Editing a minibinder against tRNA pseudouridine synthase A

The target was tRNA pseudouridine synthase A from the Bacteroidota/Chlorobiota group, an enzyme that converts uridine to pseudouridine in tRNA. Its binding site consisted mostly of loops, with contributions from helices and strands, and mixed charged, polar and hydrophobic side chains.

Target sequence, possibly one domain of the protein: MSNYRIIVEFDGTGFSGWQNQSGRNNTIQGQLENALKIVLKHEVKLIGAGRTDAGVHALNQTANFFSSINFDSIRLLNSVNSLIPRSITVKNISGVGDSFHARYSAKAREYEYRITLKRISVGRMYYHHVKYPLNFKLMTVAAEMFKGEHSFKSICKNKSDKHDFKCNVSKLEIKLNRTGQMLVFRIKANRFLHSMVRGLTGTIIDIGRGKLDLDDVKNKFRNGEKIKATYLPPDGLFLKKIYY

Starting binder, 94 residues: SSEEWQGKVQRAAERWLAILEQTIAEADLGSEAGRRAHKSAREIARVVRFVLADLAHDRLNDGDVREPLTYFKYRFQGAGMTEEAAEAQRLLDM

Modelled complex:
Amino acid sequence: MSNYRIIVEFDGTGFSGWQNQSGRNNTIQGQLENALKIVLKHEVKLIGAGRTDAGVHALNQTANFFSSINFDSIRLLNSVNSLIPRSITVKNISGVGDSFHARYSAKAREYEYRITLKRISVGRMYYHHVKYPLNFKLMTVAAEMFKGEHSFKSICKNKSDKHDFKCNVSKLEIKLNRTGQMLVFRIKANRFLHSMVRGLTGTIIDIGRGKLDLDDVKNKFRNGEKIKATYLPPDGLFLKKIYY
Amino acid sequence: SSEEWQGKVQRAAERWLAILEQTIAEADLGSEAGRRAHKSAREIARVVRFVLADLAHDRLNDGDVREPLTYFKYRFQGAGMTEEAAEAQRLLDM
């Protein structure tokens, strides 16, 4: 019995997210497990690094699985890729130590949120279009307030008082391209709460457009009070990298 | 229920951790077999402690709640911990 790591790129459009759920058959995990079962001729359970919501994309989702079947990794990769939808690509399969757990071995995760400031047609499914003016300097100030170790209860949807809201955001960068037409958030943290990136980027955008006041948001964030932010759509969200 | 099932997982994980910690304390580091048992027990115990922390802090649902049991099943099988592997499988079947 050996442990294998799989690295996956996927277009999340039309899928019910990464993770298998009762009564849902159109998941990235389900597509991969079925293909692995066909090729390896036994049931395979993927252990994923984390969930992605319906419509969210990934450049480097990571999972591990155990198998007693001796196989050539390059041949397995090619066989699986021939069976799965073209919106999913296995980028790498490699042997790893038995201690590797894609979720619990991860030290950090990085997301990218992509925004277009102009209307586009080609590639529109991978950006969120923002058609109102943004104060980029104010957004940069807002981003600095969220960096570091904090409770993110203010951003999180309702959860029990038992829930742990503490996350350490080590990177939160906002980059405007040279033409001023595209804006990219890059966010790295030790863990993320459900929909946290979409809420956090939405909060920063709402500050930049003048819908939310920076000082009011700062006070609510410090006090754990709910911030009424626009949660940005999944279309622009990419799981970029898992750090091990 | 989900709460009842998570309670069963918590109690099993607590028992597993006790067994693994005893193995860590008693393993014969002078033999290759003892060093393997010690290493395996430490590695499995690390993941058991993550699961217990996630249960205590309502974080288990941040991922698939059943995936840790799949990991434990295979790791216990590889370590020759047949009873613990069977227990993990029974929890998966619920």
């Amino acid at each position: 019995m050996s442990n294998y790591r799989i690295i996956v790129e996927f277009d999340g459009t039309g899928f019910s997210g990464w993770q298998n759920q009762s009564g849902r058959n159109n998941t990235i995990q389900g597509q991969l497990e079925n293909a692995l079962k066909i090729v390896l001729k036994h049931e395979v359970k993927l252990i994923g690094a984390g969930r992605t919501d319906a419509g969210v994309h990934a450049l480097n989702q990571t999972a591990n699985f155990f198998s007693s079947i001796n196989f050539d990794s390059i041949r397995l990769l090619n066989s699986v890729n021939s069976l799965i939808p073209r919106s999913i690509t296995v980028k790498n399969i490699s042997g790893v130590g038995d201690s590797f757990h894609a979720r619990y071995s991860a030290k950090a995760r990085e997301y990218e949120y992509r925004i277009t400031l102009k209307r586009i047609s080609v590639g529109r499914m991978y950006y969120h279009h923002v058609k109102y003016p943004l104060n980029f300097k104010l957004m940069t100030v807002a981003a600095e307030m969220f960096k570091g170790e904090h409770s993110f209860k203010s951003i999180c949807k309702n959860k029990s008082d038992k829930h742990d809201f503490k996350c350490n955001v080590s990177k939160l960068e906002i980059k405007l391209n040279r033409t001023g037409q595209m804006l990219v958030f890059r966010i790295k943290a030790n863990r993320f709460l459900h929909s946290m990136v979409r809420g956090l980027t939405g909060t920063i955008i709402d500050i930049g457009r003048g819908k939310l006041d920076l000082d009011d948001v700062k006070n609510k964030f410090r006090n754990g009070e709910k911030i009424k932010a626009t949660y940005l759509p999944p279309d622009g969200l990419f799981l970029k990298k898992i750090y091990y | 229920s989900s709460e009842e099932w998570q309670g069963k997982v918590q109690r099993a994980a607590e028992r597993w951790l006790a067994i693994l910690e005893q193995t860590i304390a008693e393993a014969d580091l002078g033999s290759e077999a003892g060093r393997r048992a010690h290493k395996s027990a430490r590695e499995i115990a690390r993941v058991v402690r993550f699961v217990l922390a996630d249960l205590a802090h309502d974080r288990l649902n941040d991922g698939d709640v059943r995936e840790p049991l799949t990991y434990f099943k295979y790791r216990f099988q590889g370590a020759g911990m047949t009873e613990e592997a069977a227990e993990a499988q029974r929890l998966l079947d619920m």

All structures and changes in binding were computed by a model that judged predicted interfaces, and none was measured. The binder met the target through helix 2, helix 3 and the loop between them. Each mutant carried two binder edits and was compared with the best design so far.

The first mutant combined F50A and D64E. F50, in helix 2, had rested against target Y104, while D64, in helix 3, had touched target Q19 and formed a backbone hydrogen bond with it. The pair was predicted to stabilize the complex greatly, and both edits were carried forward. A50 still touched Y104, and E64 formed salt bridges with target R51 and R103. Binder R46 also gained a hydrogen bond to the Y104 backbone, although contacts with target K162 were lost. Glutamate's extra methylene probably brought its charge within reach of the arginines, but the alanine may have shared the credit.

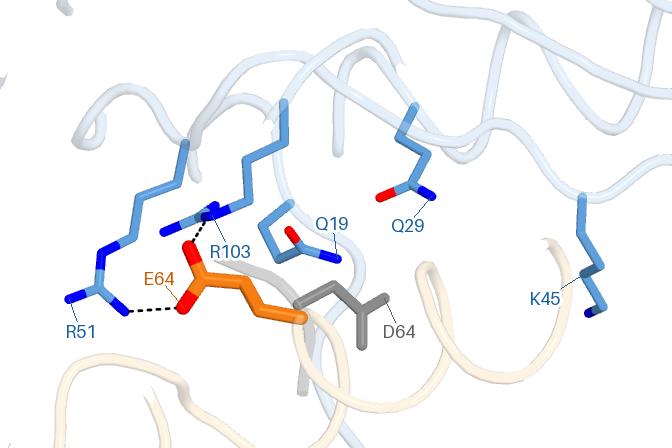
D64E is shown with target Q19, R51 and R103, with the old side chain gray, the new one orange and target residues blue. Dashes in these pictures mark polar contacts in a single prediction; the discussion ignores those that don't recur across predictions.

The next mutant paired A50F, beside target Y104, with E67Y. In helix 3, E67 had touched target I47 and hydrogen-bonded to Q19, Q29 and the G48 backbone. This mutant underperformed badly in silico. F50 met Y104 again, and Y67 found new partners, including target N20 and E33, but gave up the bonds to Q19 and G48. The new contacts evidently did not repay the cost of one or both bulky rings.

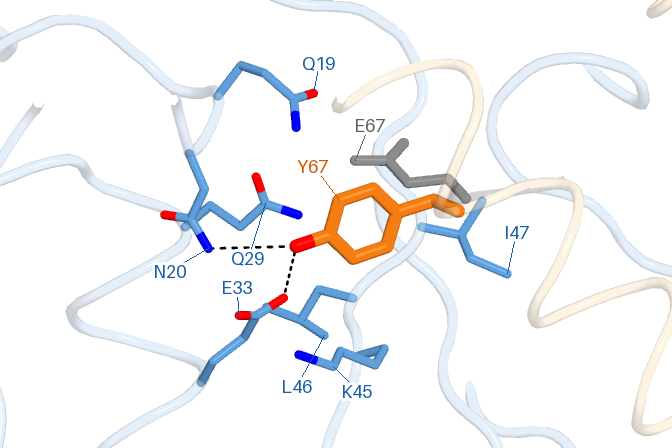
E67Y is shown with target Q19, N20, Q29, E33 and I47.

R46N and T70N replaced the helix 2 arginine bonded to the target Y104 backbone and a helix 3 threonine lying against target K45. They were predicted to destabilize the complex strongly. N70 still touched K45, but N46 made no lasting contact, and binder V47 lost touch with Y104. Asparagine was probably too short to replace arginine, and its poor helix propensity may have mattered at both positions.

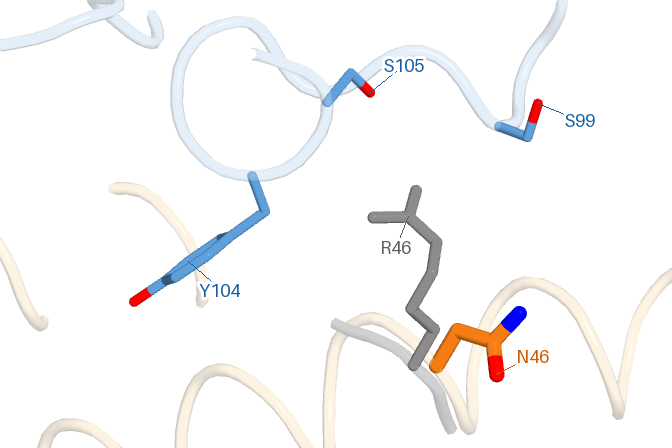
R46N is shown with target S99, Y104 and S105.

N61M and Y71N came next. N61, in the loop, had only grazed target Q19 and R51, whereas Y71, in helix 3, had lain against target I47, F66, S99 and H101 and hydrogen-bonded to the S99 backbone. The mutant underperformed by a wide margin in silico. The model could not place it reliably, so no new contacts could be read. Removing the well-connected aromatic ring was the likelier cause, though the methionine could not be excluded.

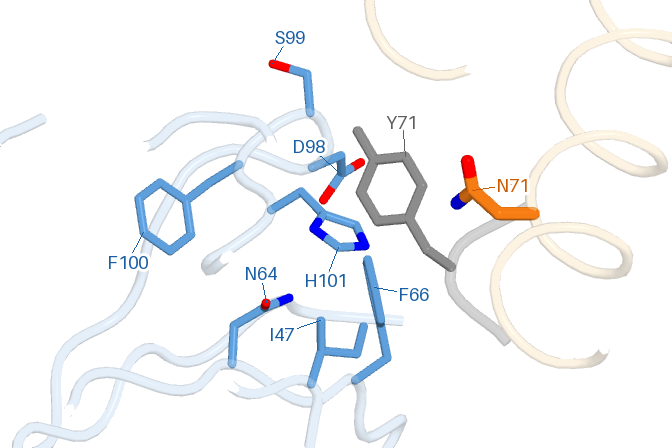
Y71N is shown with target I47, F66, S99 and H101.

E64L and Y74V changed the glutamate paired with target R51 and R103 and a helix 3 tyrosine resting on target M1 and F66. Together they were predicted to destabilize the complex. V74 kept the same neighbors, but L64 touched only Q19. The loss of the salt bridges was a plausible reason, perhaps compounded by valine's smaller surface.

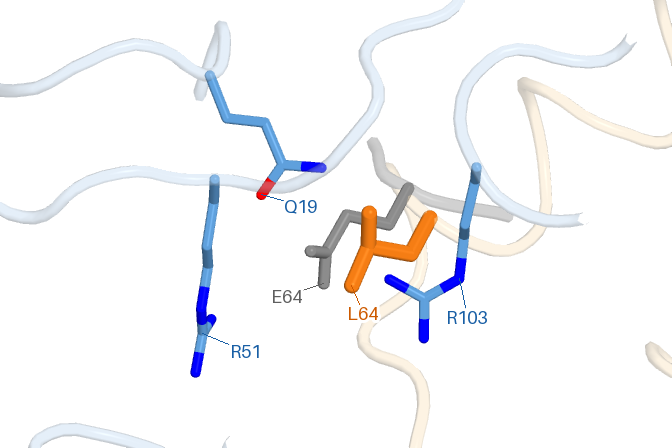
E64L is shown with target Q19, R51 and R103.

Another mutant joined A56Q, at a helix 2 residue that brushed target K162, with E64K, at the partner of the target arginines. It fell far short of the best design so far in silico. Q56 remained peripheral, while K64 lay against R51 and put positive charge near R103. Exchanging attraction for repulsion probably accounted for much of the loss.

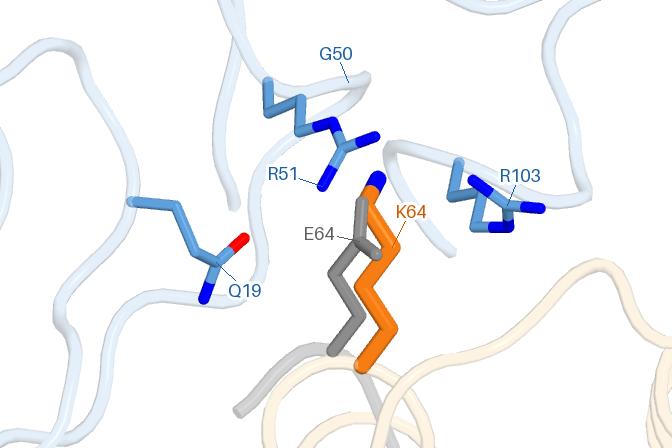
E64K is shown with target Q19, R51 and R103.

H57F was then combined with E64L, again at the salt-bridging glutamate. H57, in helix 2, had touched target H163 and D164 and made a backbone hydrogen bond with H163. The combination underperformed in silico. F57 preserved those contacts, while L64 again lacked the salt bridges. A similar loss in both leucine mutants pointed toward their shared edit.

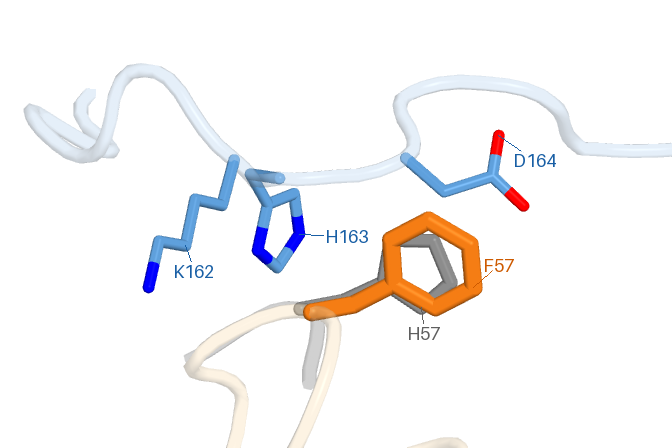
H57F is shown with target K162, H163 and D164.

A50F, facing target Y104, was next paired with Y74H, facing target M1 and F66. The edits were predicted to destabilize the complex. Both new rings kept the same partners, and binder E67 lost its bond to target Q29. These contacts explained little, although crowding at 50 or a more polar ring at 74 could have contributed.

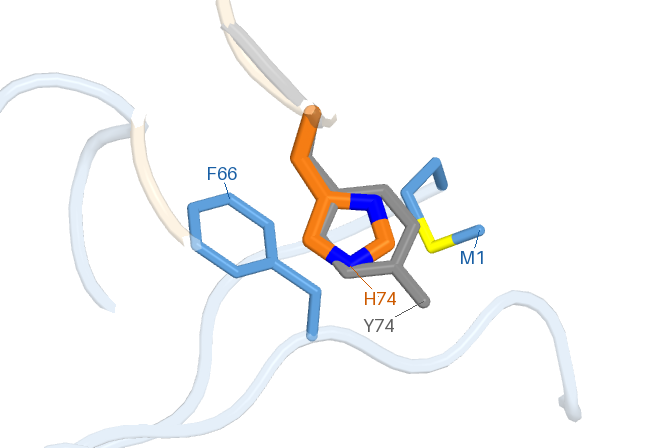
Y74H is shown with target M1 and F66.

A56G and E67Q altered the alanine at the edge of target K162 and the glutamate bonded to target Q19, Q29 and G48. In silico, this mutant underperformed the best design so far. G56 still skimmed K162, and Q67 retained I47 and the G48 backbone bond but lost both target glutamines. An amide may have been a poorer hydrogen-bond acceptor than the carboxylate, and glycine may have loosened helix 2.

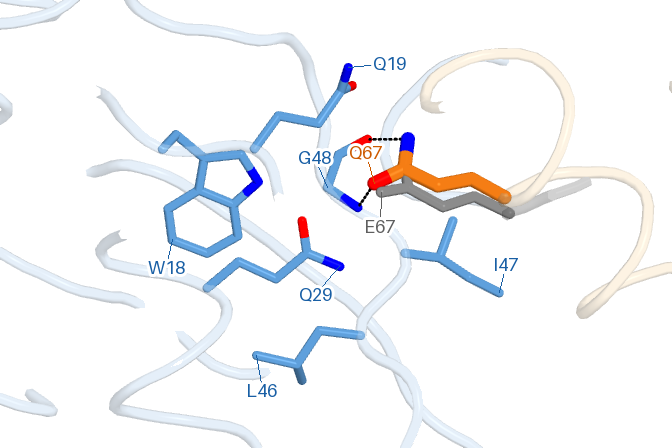
E67Q is shown with target Q19, Q29, I47 and G48.

E67D shortened that same glutamate, while R75Y replaced a helix 3 arginine that had touched target F66 and D98 and bonded to the D98 backbone. The predicted destabilization was large. D67 stayed by target I47 and formed a salt bridge with K45 but lost the earlier hydrogen bonds, and Y75 held no consistent contact. Charge alone seemed insufficient at 67, though the loss at 75 could have mattered as much.

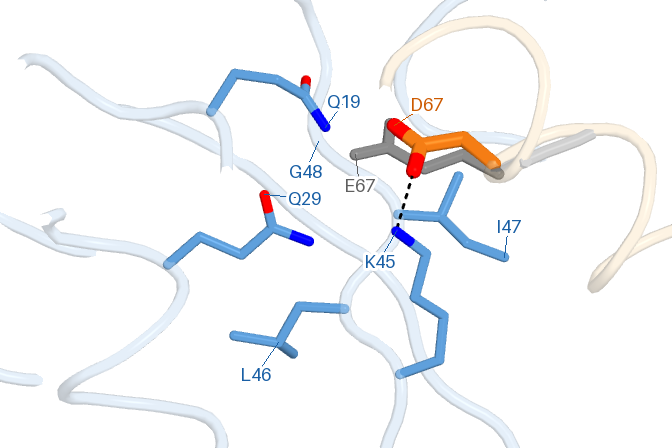
E67D is shown with target Q19, Q29, K45, I47 and G48.

E43N and E64G changed a helix 2 residue beside target S99 and the glutamate bridging target R51 and R103. The mutant underperformed in silico. N43 kept its contact, but G64 merely grazed Q19, and binder E67 lost its bonds to target Q29 and G48. Glycine removed the salt bridges and may also have made this part of helix 3 less rigid.

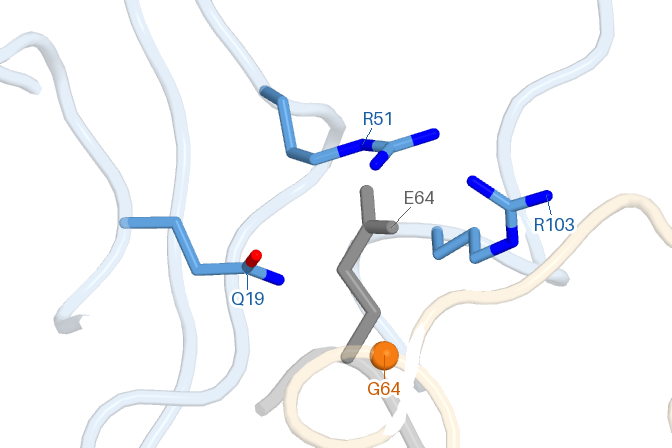
E64G is shown with target Q19, R51 and R103.

T23I was paired with R59L. T23, in helix 1, had no regular target contact, while R59, in the loop, had formed a salt bridge with target D164 close to the like-charged R191. Predicted stability was essentially unchanged, and the edits were not kept. I23 stayed off the interface and L59 settled against target H163. Losing an attraction and a repulsion together may have canceled out. The binder's R46 bond to Y104 also disappeared, suggesting that this bond alone was not essential.

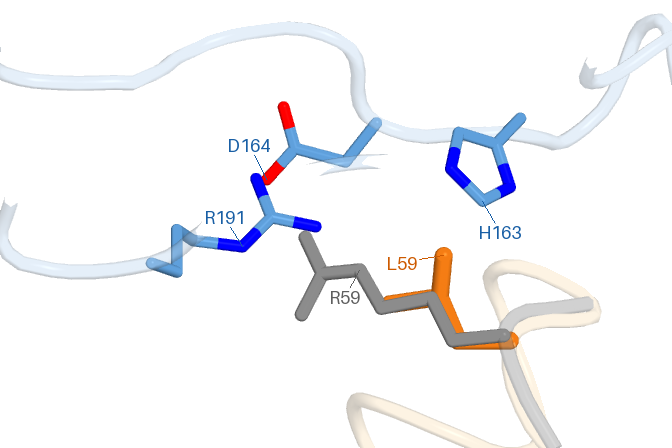
R59L is shown with target H163, D164 and R191.

P68N and G80E replaced a helix 3 proline lying against target Y104 and a loop glycine away from the interface. This mutant outperformed in silico and became the best design so far, carrying both edits forward. N68 hydrogen-bonded to target H101, binder E67 added contacts with target K45 and L46, and binder R59 gained a backbone bond with target R51. Because E80 made no lasting contact, the likelier source was N68, which supplied a polar group and removed a proline from the helix. An indirect effect of E80 remained possible.

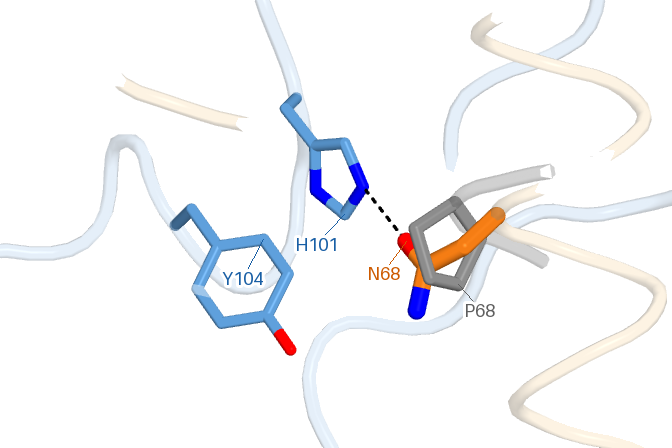
P68N is shown with target H101 and Y104.

On that background, E67G and Y71N changed the glutamate spanning target Q19, Q29 and K45 through G48, and the tyrosine contacting target I47, F66, S99 and H101. They were predicted to destabilize the complex severely. G67 only brushed I47, and N71 retained I47 alone. Stripping away side chains on adjacent helical turns probably removed the center of the helix 3 interface.

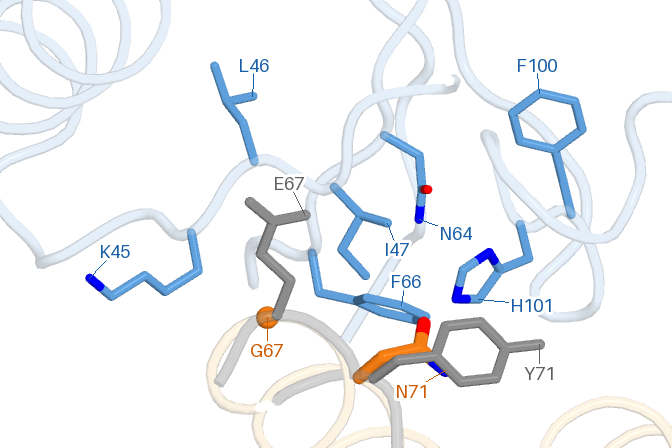
Y71N and E67G are shown with target K45, L46, I47, F66 and H101.

A50L and L60G altered the alanine against target Y104 and a loop leucine lightly touching target R103 and Y104. The mutant underperformed heavily in silico. No trustworthy binding arrangement emerged, leaving the cause uncertain. Leucine at 50 may have crowded Y104, or glycine may have made the loop too flexible.

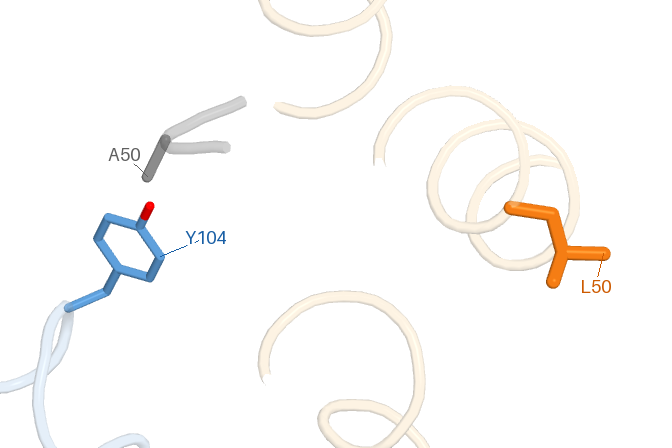
A50L is shown with target Y104, with the mutant laid onto the earlier design's pose.

The best design overall carried F50A, D64E, P68N and G80E. It far outperformed the starting binder in silico, and its interface was predicted with confidence.

Final sequence: SSEEWQGKVQRAAERWLAILEQTIAEADLGSEAGRRAHKSAREIARVVRAVLADLAHDRLNDGEVRENLTYFKYRFQGAEMTEEAAEAQRLLDM

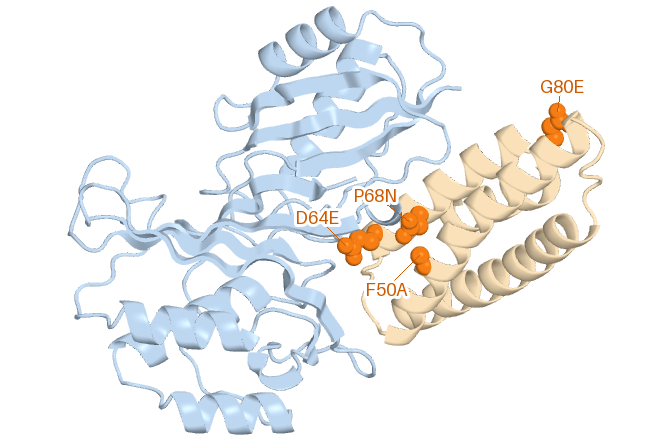
The final complex is shown with the target pale blue, the binder pale orange and side chains that differ from the start as orange spheres.

The predictions favored a binder with glutamate at 64 to pair with target R51 and R103, and glutamate at 67 to reach target Q19, Q29 and the G48 backbone. They favored tyrosine at 71 and 74 over the surface formed by target I47, F66 and M1, asparagine at 68 beside target H101, and arginine at 46 and 75 to reach the target backbone. Around target Y104, the preferred design placed a small alanine at 50 among binder V47, V51 and D54, the last also pairing with target R103, though those three were never varied. The changes to avoid appeared to be a neutral or especially a positive residue at 64, a shorter, neutral or aromatic one at 67, loss of the ring at 71, and bulk at 50. Since the edits always came in pairs, each preference remained an inference from the computed outcomes.